# Minibinder mutants against a Bacillaceae acyl-CoA thioesterase

A phenylalanine stood on a helix of the target, a Bacillaceae acyl-CoA thioesterase, beside the strand where a 63-residue minibinder was modelled to dock. All structures and outcomes here were computed predictions, and none was tested by experiment.

Target sequence: MAVSDYIEDLEKWQSEFRHSYPVTVRFSETDAFGHLNNTVSFVYFEQGRINFFKEIGFGEEWFASGGEGIPVTADLHCDYRRQVFFDEQLDVQVKVAEIGNSSMDLHYLITNASGKVCMTGRGRMVQVSRKTGKPIKWSETALEKLNVSRSQ

Starting binder: SLDNPRYLATVQVEYEGETRRFRHVDSENESVEAAVAAAEREYPGMQEIPGLEIRARLRLIAN

Predicted starting complex, target first:
């Protein structure tokens, strides 16, 4: 299934995800029709992203004393493909798709308990200086963690 | 300023061969909520409408 400009082959693209985090749709996250509010997808992407970084040990330097860099979301995109309802069990999957000098593209996949694609997405993050707002290159350690996360 | 970033939120609705975009600037957080609300006003119950497709996007405003 051709699904977007960042997904050429859905089956291959799905097979590249290595990290999955379960969430359960809460009542407060649904609208009057019982569907997940469209805004909640970005919360799930954020939760998945944070858990992904923790799993691979990435981003520790952002919290170090005297650390220069902070992450900034340059963009975030969600395609809504299947309705999701209260109390559904979802898998939020995150992978590194591309690595720039001071940025990276993350891809997101949310599937239901049957393994069906509900939402896909992408976002670009940039590391910038706290002082100047200008891009800061990834350290060798950061690049190593990002590259290892992509290995099969 | 990156101390108080602003985001352009865009919700795009495709329906019956037409594309509509609902845009809002939000300076407090990374949210599409206002853009979604605008789309819902034009297409009440939009998730229930057969053949209606939705995309949401945030983009950092660099100024």
């Amino acid at each position: 299934m051709a699904v977007s400009d960042y997904i050429e082959d859905l089956e291959k693209w799905q097979s590249e995800f290595r990290h999955s985090y379960p969430v359960t749709v809460r009542f407060s996250e649904t609208d009057a029709f019982g569907h997940l509010n469209n805004t909640v997808s970005f919360v799930y992407f954020e939760q998945g992203r944070i858990n992904f970084f923790k799993e691979i040990g990435f981003g520790e330097e952002w919290f170090a004393s005297g650390g220069e860099g902070i992450p900034v979301t340059a963009d975030l995109h969600c395609d809504y493909r299947r309705q999701v309802f209260f109390d559904e069990q979802l898998d939020v999957q995150v992978k590194v798709a591309e690595i720039g000098n001071s940025s990276m593209d993350l891809h997101y996949l949310i599937t239901n308990a049957s393994g069906k694609v509900c939402m896909t997405g992408r976002g670009r993050m940039v590391q910038v200086s706290r002082k100047t707002g200008k891009p800061i290159k990834w350290s060798e350690t950061a690049l190593e963690k990002l590259n290892v996360s992509r290995s099969q | 300023s990156l101390d108080n970033p602003r985001y352009l939120a865009t919700v795009q609705v495709e329906y019956e061969g037409e594309t509509r975009r609902f845009r809002h600037v939000d300076s407090e957080n990374e949210s599409v909520e206002a853009a979604v609300a605008a789309a819902e006003r034009e297409y009440p119950g939009m998730q229930e409408i057969p053949g209606l497709e939705i995309r949401a996007r945030l983009r950092l405003i660099a100024n």

In the starting design, the first running best, the binder's third strand paired with that target strand. Binder Ile54, Ala56, Leu58 and Leu60 made backbone hydrogen bonds to target Tyr80, Cys78, Leu76 and Ala74, respectively. The target's phenylalanine, Phe42, lay against binder Ala56 and Leu58 and against Val32 of the binder's helix.

## The target strand around Thr73 and Ala74

Once binder Arg59 was changed to His, predicted affinity was lower. The arginine, on the third strand, had only grazed target Ala74 and Asp75. The histidine settled against target His77 and the pose shifted, so the new contact may have come at the expense of the original fit.

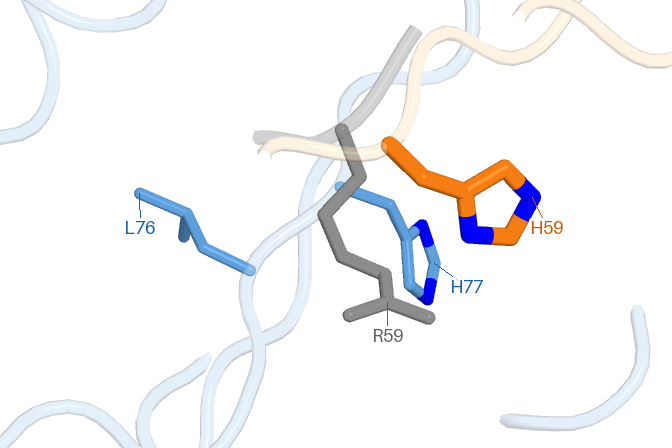
Binder Arg59 to His near target Leu76 and His77, with the old binder laid onto the new pose, the old side chain gray, the new one orange and target residues blue. Dashes in these pictures mark polar contacts in a single prediction; only those that persist from model to model count as bonds in the text.

The binder's Tyr7 to Gln mutant was predicted to bind far more weakly than the running best. The tyrosine had reached from the first strand to hydrogen-bond with the backbone of target Thr73, and the mutant could not be placed reliably. Glutamine can also donate a hydrogen bond, but probably lacked the reach and rigidity of the ring.

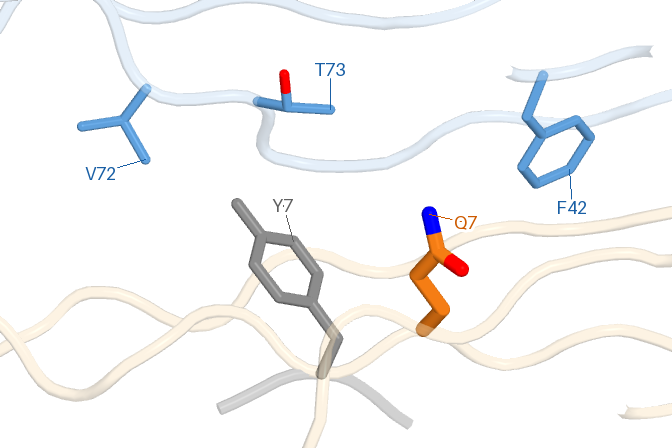
Binder Tyr7 to Gln, laid onto the earlier pose, with target Phe42, Val72 and Thr73.

Changing Leu60 to Phe likely made the binder neither tighter nor looser than the running best. Phenylalanine kept the leucine's backbone pairing and packing with target Ala74 and also reached target Val72. The position seemed to have room for a larger nonpolar group without rewarding it.

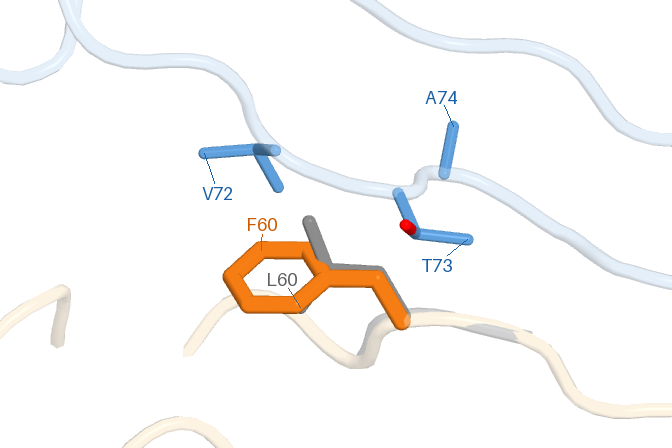
Binder Leu60 to Phe beside target Val72, Thr73 and Ala74.

Binder Tyr7 to Ala was a predicted regression from the running best. The hydrogen bond to target Thr73 disappeared, and the methyl group found no lasting contact in its place. Together with the glutamine mutant, this suggested a need for a long side chain able to meet the target backbone, though the contacts did not explain why alanine cost less.

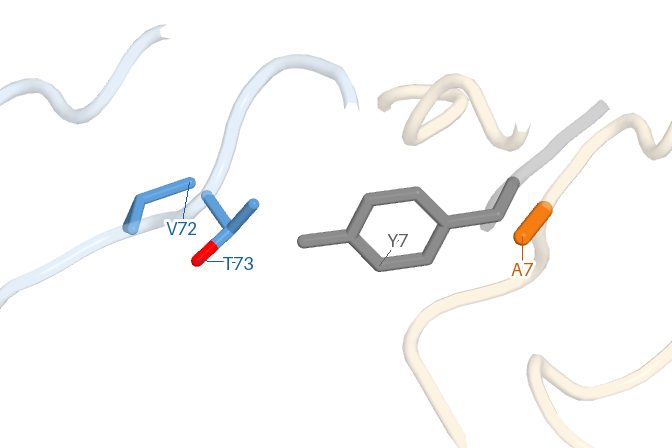
Binder Tyr7 to Ala near target Val72 and Thr73.

## The binder loop near target Asn38

Binder Gly45 to Glu seemed to hurt modelled binding. Neither residue held a contact with the target, yet the mutant docked differently. Glycine allows backbone angles that other residues resist, so the mutation may have reshaped the loop that brought binder Gln47 and Glu48 to the target.

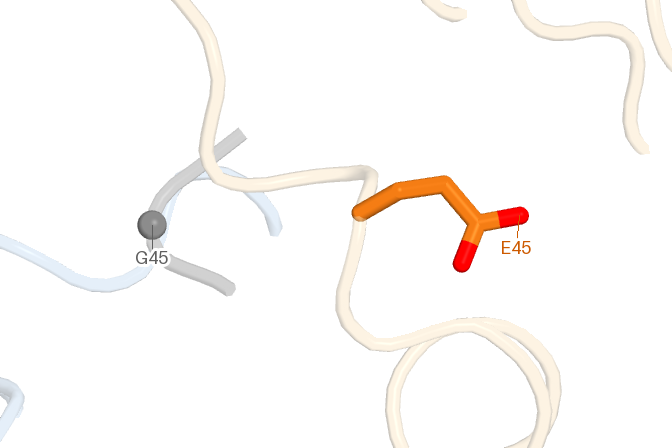
Binder Gly45 to Glu, with the old binder laid onto the new pose and no target residue near enough to draw.

With binder Met46 changed to Thr, computed affinity was far lower. The methionine had merely brushed target Asn38, too little to explain why the mutant had no dependable docked position. Possibly the long side chain supported the binder's own loop in a way that a short, branched threonine could not.

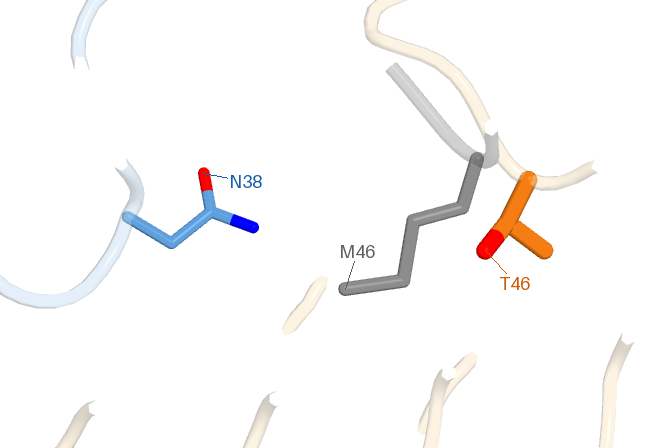
Binder Met46 to Thr, superposed on the earlier pose, with target Asn38.

## The paired strands and target Phe42

For binder Arg55 to Asp, predicted binding was much weaker than that of the running best. The arginine had lain across target His77 and Asp79 and formed a salt bridge with the latter. The mutant gave no trustworthy complex, plausibly because it removed that packing and set a negative charge opposite another.

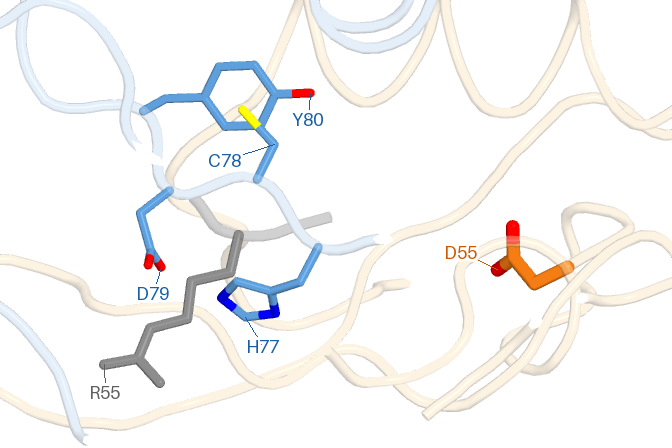
Binder Arg55 to Asp, laid onto the earlier pose, with target His77, Cys78, Asp79 and Tyr80.

Val32 to Thr likely made the binder far looser than the running best. From the binder's helix, the valine had pressed against target Thr39 and Phe42, whereas the mutant's placement was uncertain. Threonine has nearly the same shape with a hydroxyl in place of a methyl, which pointed to a penalty for burying a polar group beside the aromatic ring.

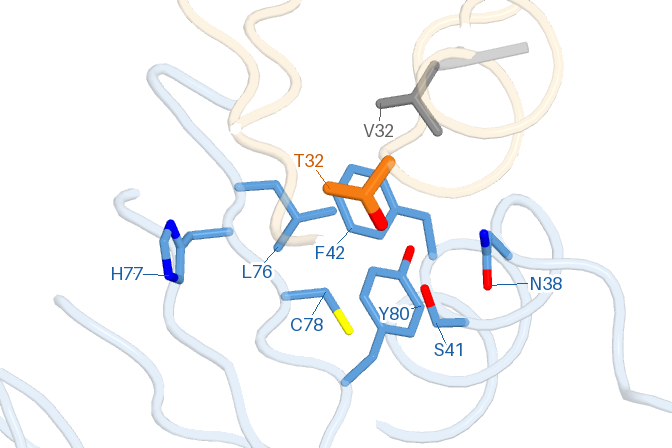
Binder Val32 to Thr, superposed on the earlier pose, with target residues including Asn38, Phe42, Leu76 and Tyr80.

Binder Leu60 to His came out as a large predicted step back from the running best. The leucine had paired with and rested on target Ala74, and with histidine no convincing pose emerged. Since the bulkier phenylalanine had been tolerated, polarity was a likelier cause than size.

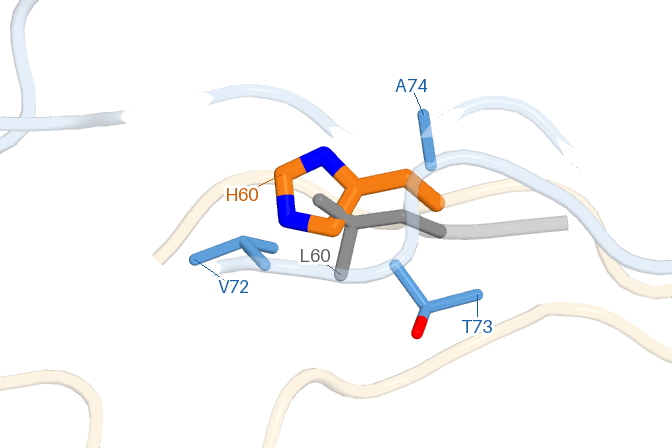
Binder Leu60 to His, laid onto the earlier pose, with target Val72, Thr73 and Ala74.

Binder Val32 to Leu appeared to help predicted binding, and this mutant became the running best. Leucine touched the same target residues as valine, Thr39 and Phe42, so the gain presumably came from filling the space against them more snugly. That agreed with the threonine result, as both suggested a patch suited to hydrocarbon.

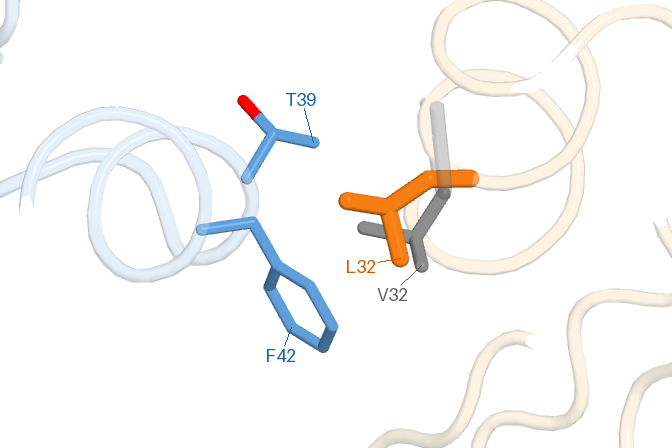
Binder Val32 to Leu beside target Thr39 and Phe42.

Once binder Ile54 to Leu was added to the Leu32 design, predicted affinity was much lower. The leucine still leaned on target Tyr80 but lost the backbone hydrogen bond to it. Elsewhere, binder Leu2, Val36 and Glu48 came away from target Gly133, Thr39 and His35, respectively. Isoleucine branches next to the backbone and favors strands, so in this background it may have steadied the end of the pairing.

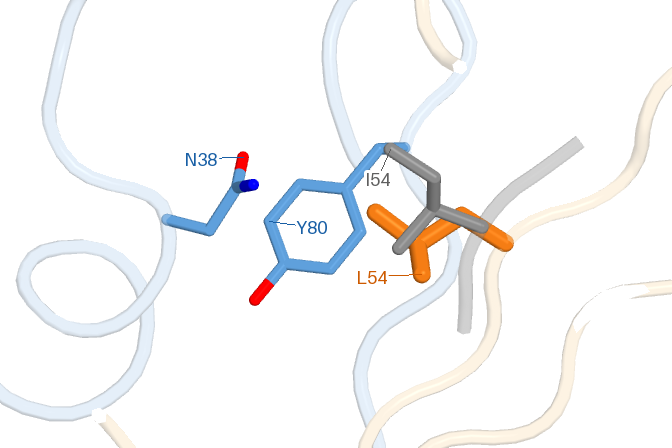
Binder Ile54 to Leu near target Asn38 and Tyr80.

The binder's Leu58 to Asp mutant had far weaker computed binding than the running best. The leucine had covered target Phe42 while its backbone paired with target Leu76, and the mutant could not be docked with confidence. Aspartate would bury a charge against the ring and is also a poor strand former, either of which could have undone the interface.

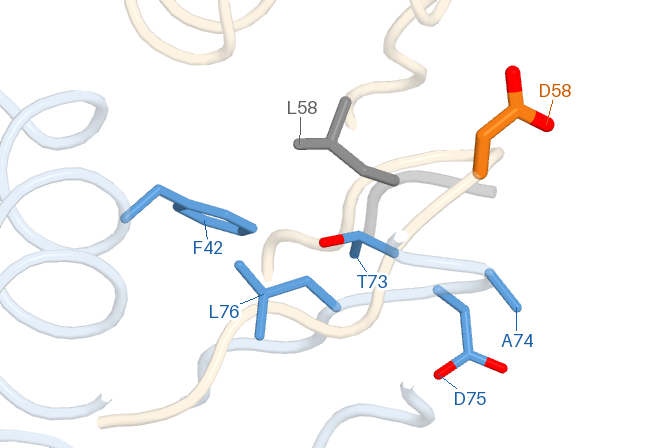
Binder Leu58 to Asp, superposed on the earlier pose, with target Phe42 and Thr73 through Leu76.

## The strand face at target Asp75 and His77

Arg59 to Glu was predicted to leave the binder neither tighter nor looser than the running best. Like the arginine, the glutamate only skimmed target Ala74 and Asp75. Charge therefore seemed to matter little here, and the earlier loss with histidine more likely reflected the altered pose than the missing positive charge.

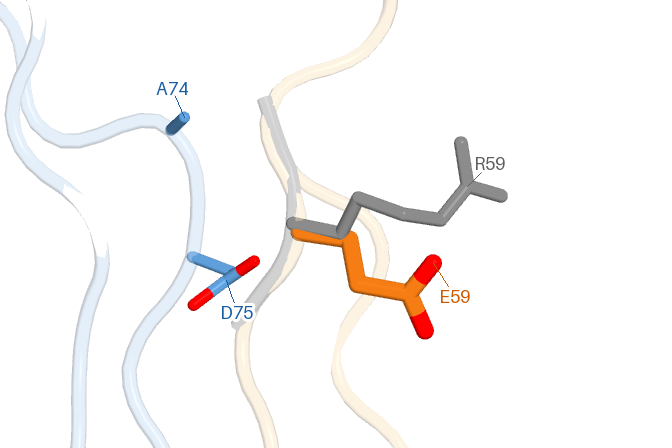
Binder Arg59 to Glu near target Ala74 and Asp75.

Binder Arg57 to Ser was a predicted improvement on the running best and was carried forward with Leu32. It gave up a salt bridge to target Asp75, and the serine tucked against target His77. Binder Tyr7 also gained packing against target Thr73, and binder Ala56 a backbone hydrogen bond to target His77. The smaller side chain may have let the chains seat more closely, outweighing the lost charge pair.

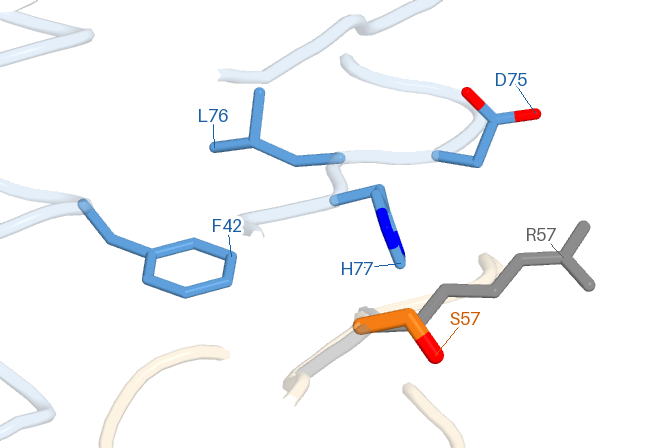
Binder Arg57 to Ser with target Phe42, Asp75, Leu76 and His77.

## The rim at target Gly133 and Thr73

Binder Asn63 to Leu seemed to strengthen modelled binding, and it joined Leu32 and Ser57 in the running best. The asparagine at the binder's C-terminus had made no stable contact, while the leucine lay against target Gly133. Glycine leaves its backbone accessible, which probably gave the nonpolar side chain a surface to rest on.

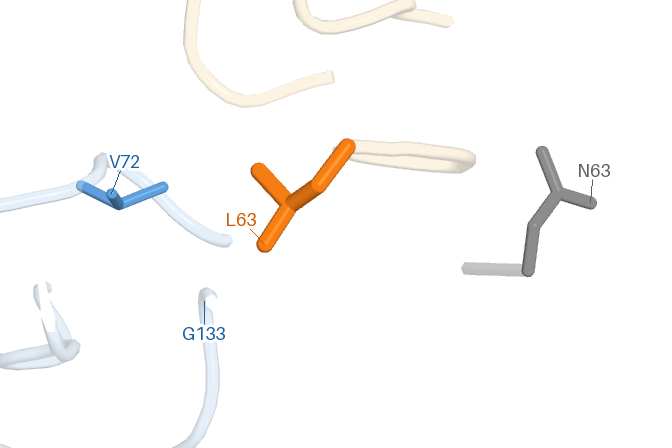
Binder Asn63 to Leu near target Val72 and Gly133, with the old binder laid onto the new pose.

With binder Glu28 changed to Met, expected affinity was essentially unchanged, and the mutation was not kept. The glutamate, on the binder's helix, had scarcely reached target Thr73, and the methionine made fuller contact with it. Any gain may have been offset by the cost of ordering a flexible side chain.

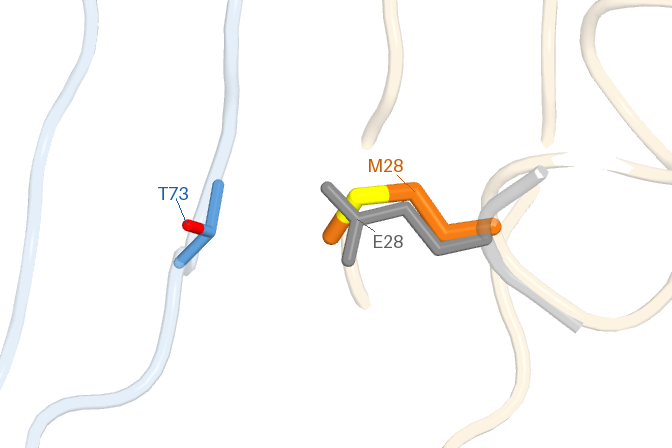
Binder Glu28 to Met beside target Thr73.

## The flanks at target His35, Tyr80 and Thr73

Predicted binding of the binder's Glu48 to Ala mutant was on par with that of the running best, which kept the glutamate. In that design, this loop residue lay against target Phe33 and His35 and hydrogen-bonded to the histidine. Alanine made only glancing contact with target His35 and Gln83. The glutamate's interactions apparently added little, perhaps because water could satisfy the same polar groups.

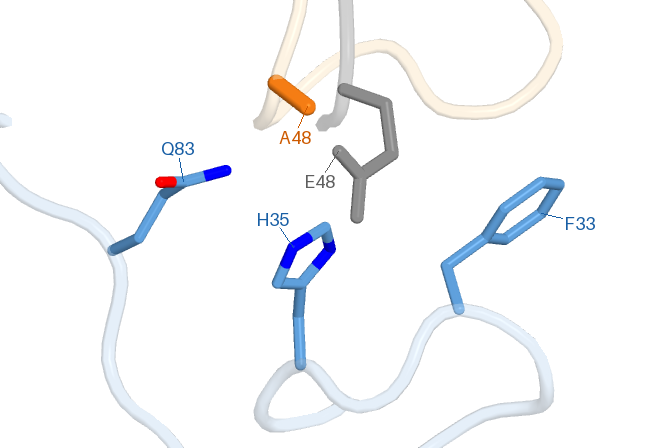
Binder Glu48 to Ala with target Phe33, His35 and Gln83.

Ile54 to Leu, now made alongside Ser57 and Leu63, likely left the binder about as tight as the running best and was not carried forward. This time leucine preserved both the packing and the backbone hydrogen bond with target Tyr80, although binder Tyr7 lost its packing against target Thr73. The intervening mutations may have secured the interface enough to absorb a change that had earlier been costly.

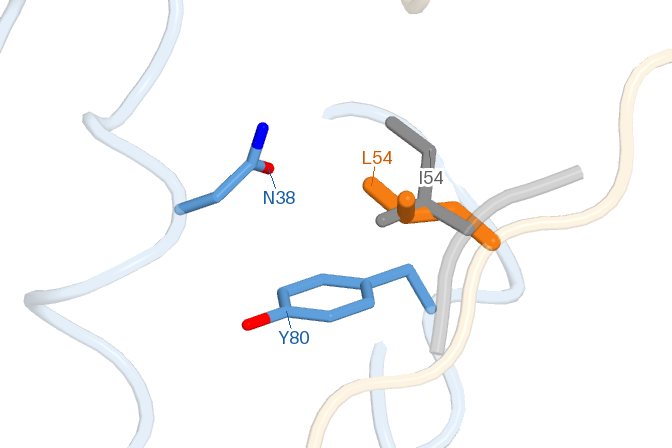
Binder Ile54 to Leu with target Asn38 and Tyr80.

Binder Glu28 to His amounted to no predicted change from the running best, which stayed as it was. The glutamate's faint touch on target Thr73 gave way to no persistent contact. As methionine had been neutral too, this position seemed to contribute little whether or not it reached the target.

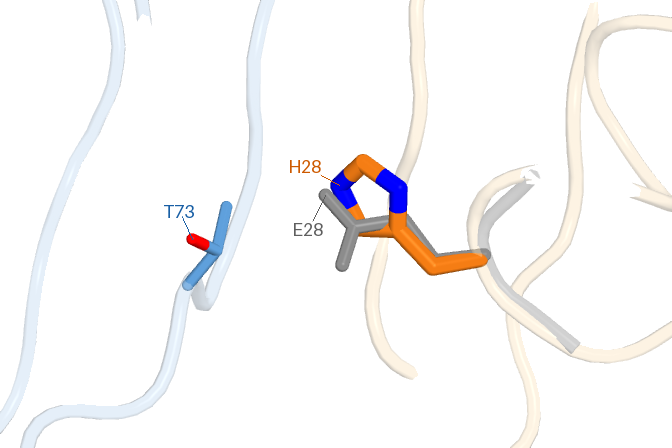
Binder Glu28 to His near target Thr73.

## The whole interface

The best design overall carried the binder mutations Val32 to Leu, Arg57 to Ser and Asn63 to Leu. Its predicted binding ranked far above that of the starting design, and its interface was modelled with confidence.

Final binder: SLDNPRYLATVQVEYEGETRRFRHVDSENESLEAAVAAAEREYPGMQEIPGLEIRASLRLIAL

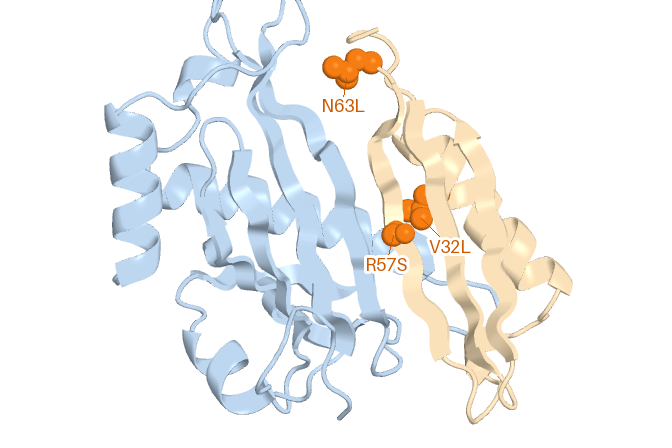
The whole final complex, with the target pale blue, the binder pale orange and the side chains that differ from the start as orange spheres.

The predictions favored a binder strand paired with the target backbone from Ala74 to Tyr80, with nonpolar side chains around target Phe42. That meant leucine at binder positions 32 and 58, and leucine or phenylalanine at 60 against target Ala74. They also favored binder Tyr7 reaching the backbone of target Thr73, binder Arg55 opposite target Asp79, a small serine at binder position 57 beside target His77, and a terminal leucine against target Gly133. Isoleucine was the safer choice at binder position 54, since leucine was tolerated in only one of the backgrounds tried.

They disfavored polar or charged replacements at binder positions 32, 58 and 60, an acid at 55, histidine at 59 and shorter side chains at 7. Binder Gly45 and Met46 were best left alone despite having little or no contact with the target. The mutations tried at binder positions 28 and 48, and glutamate at 59, made little predicted difference.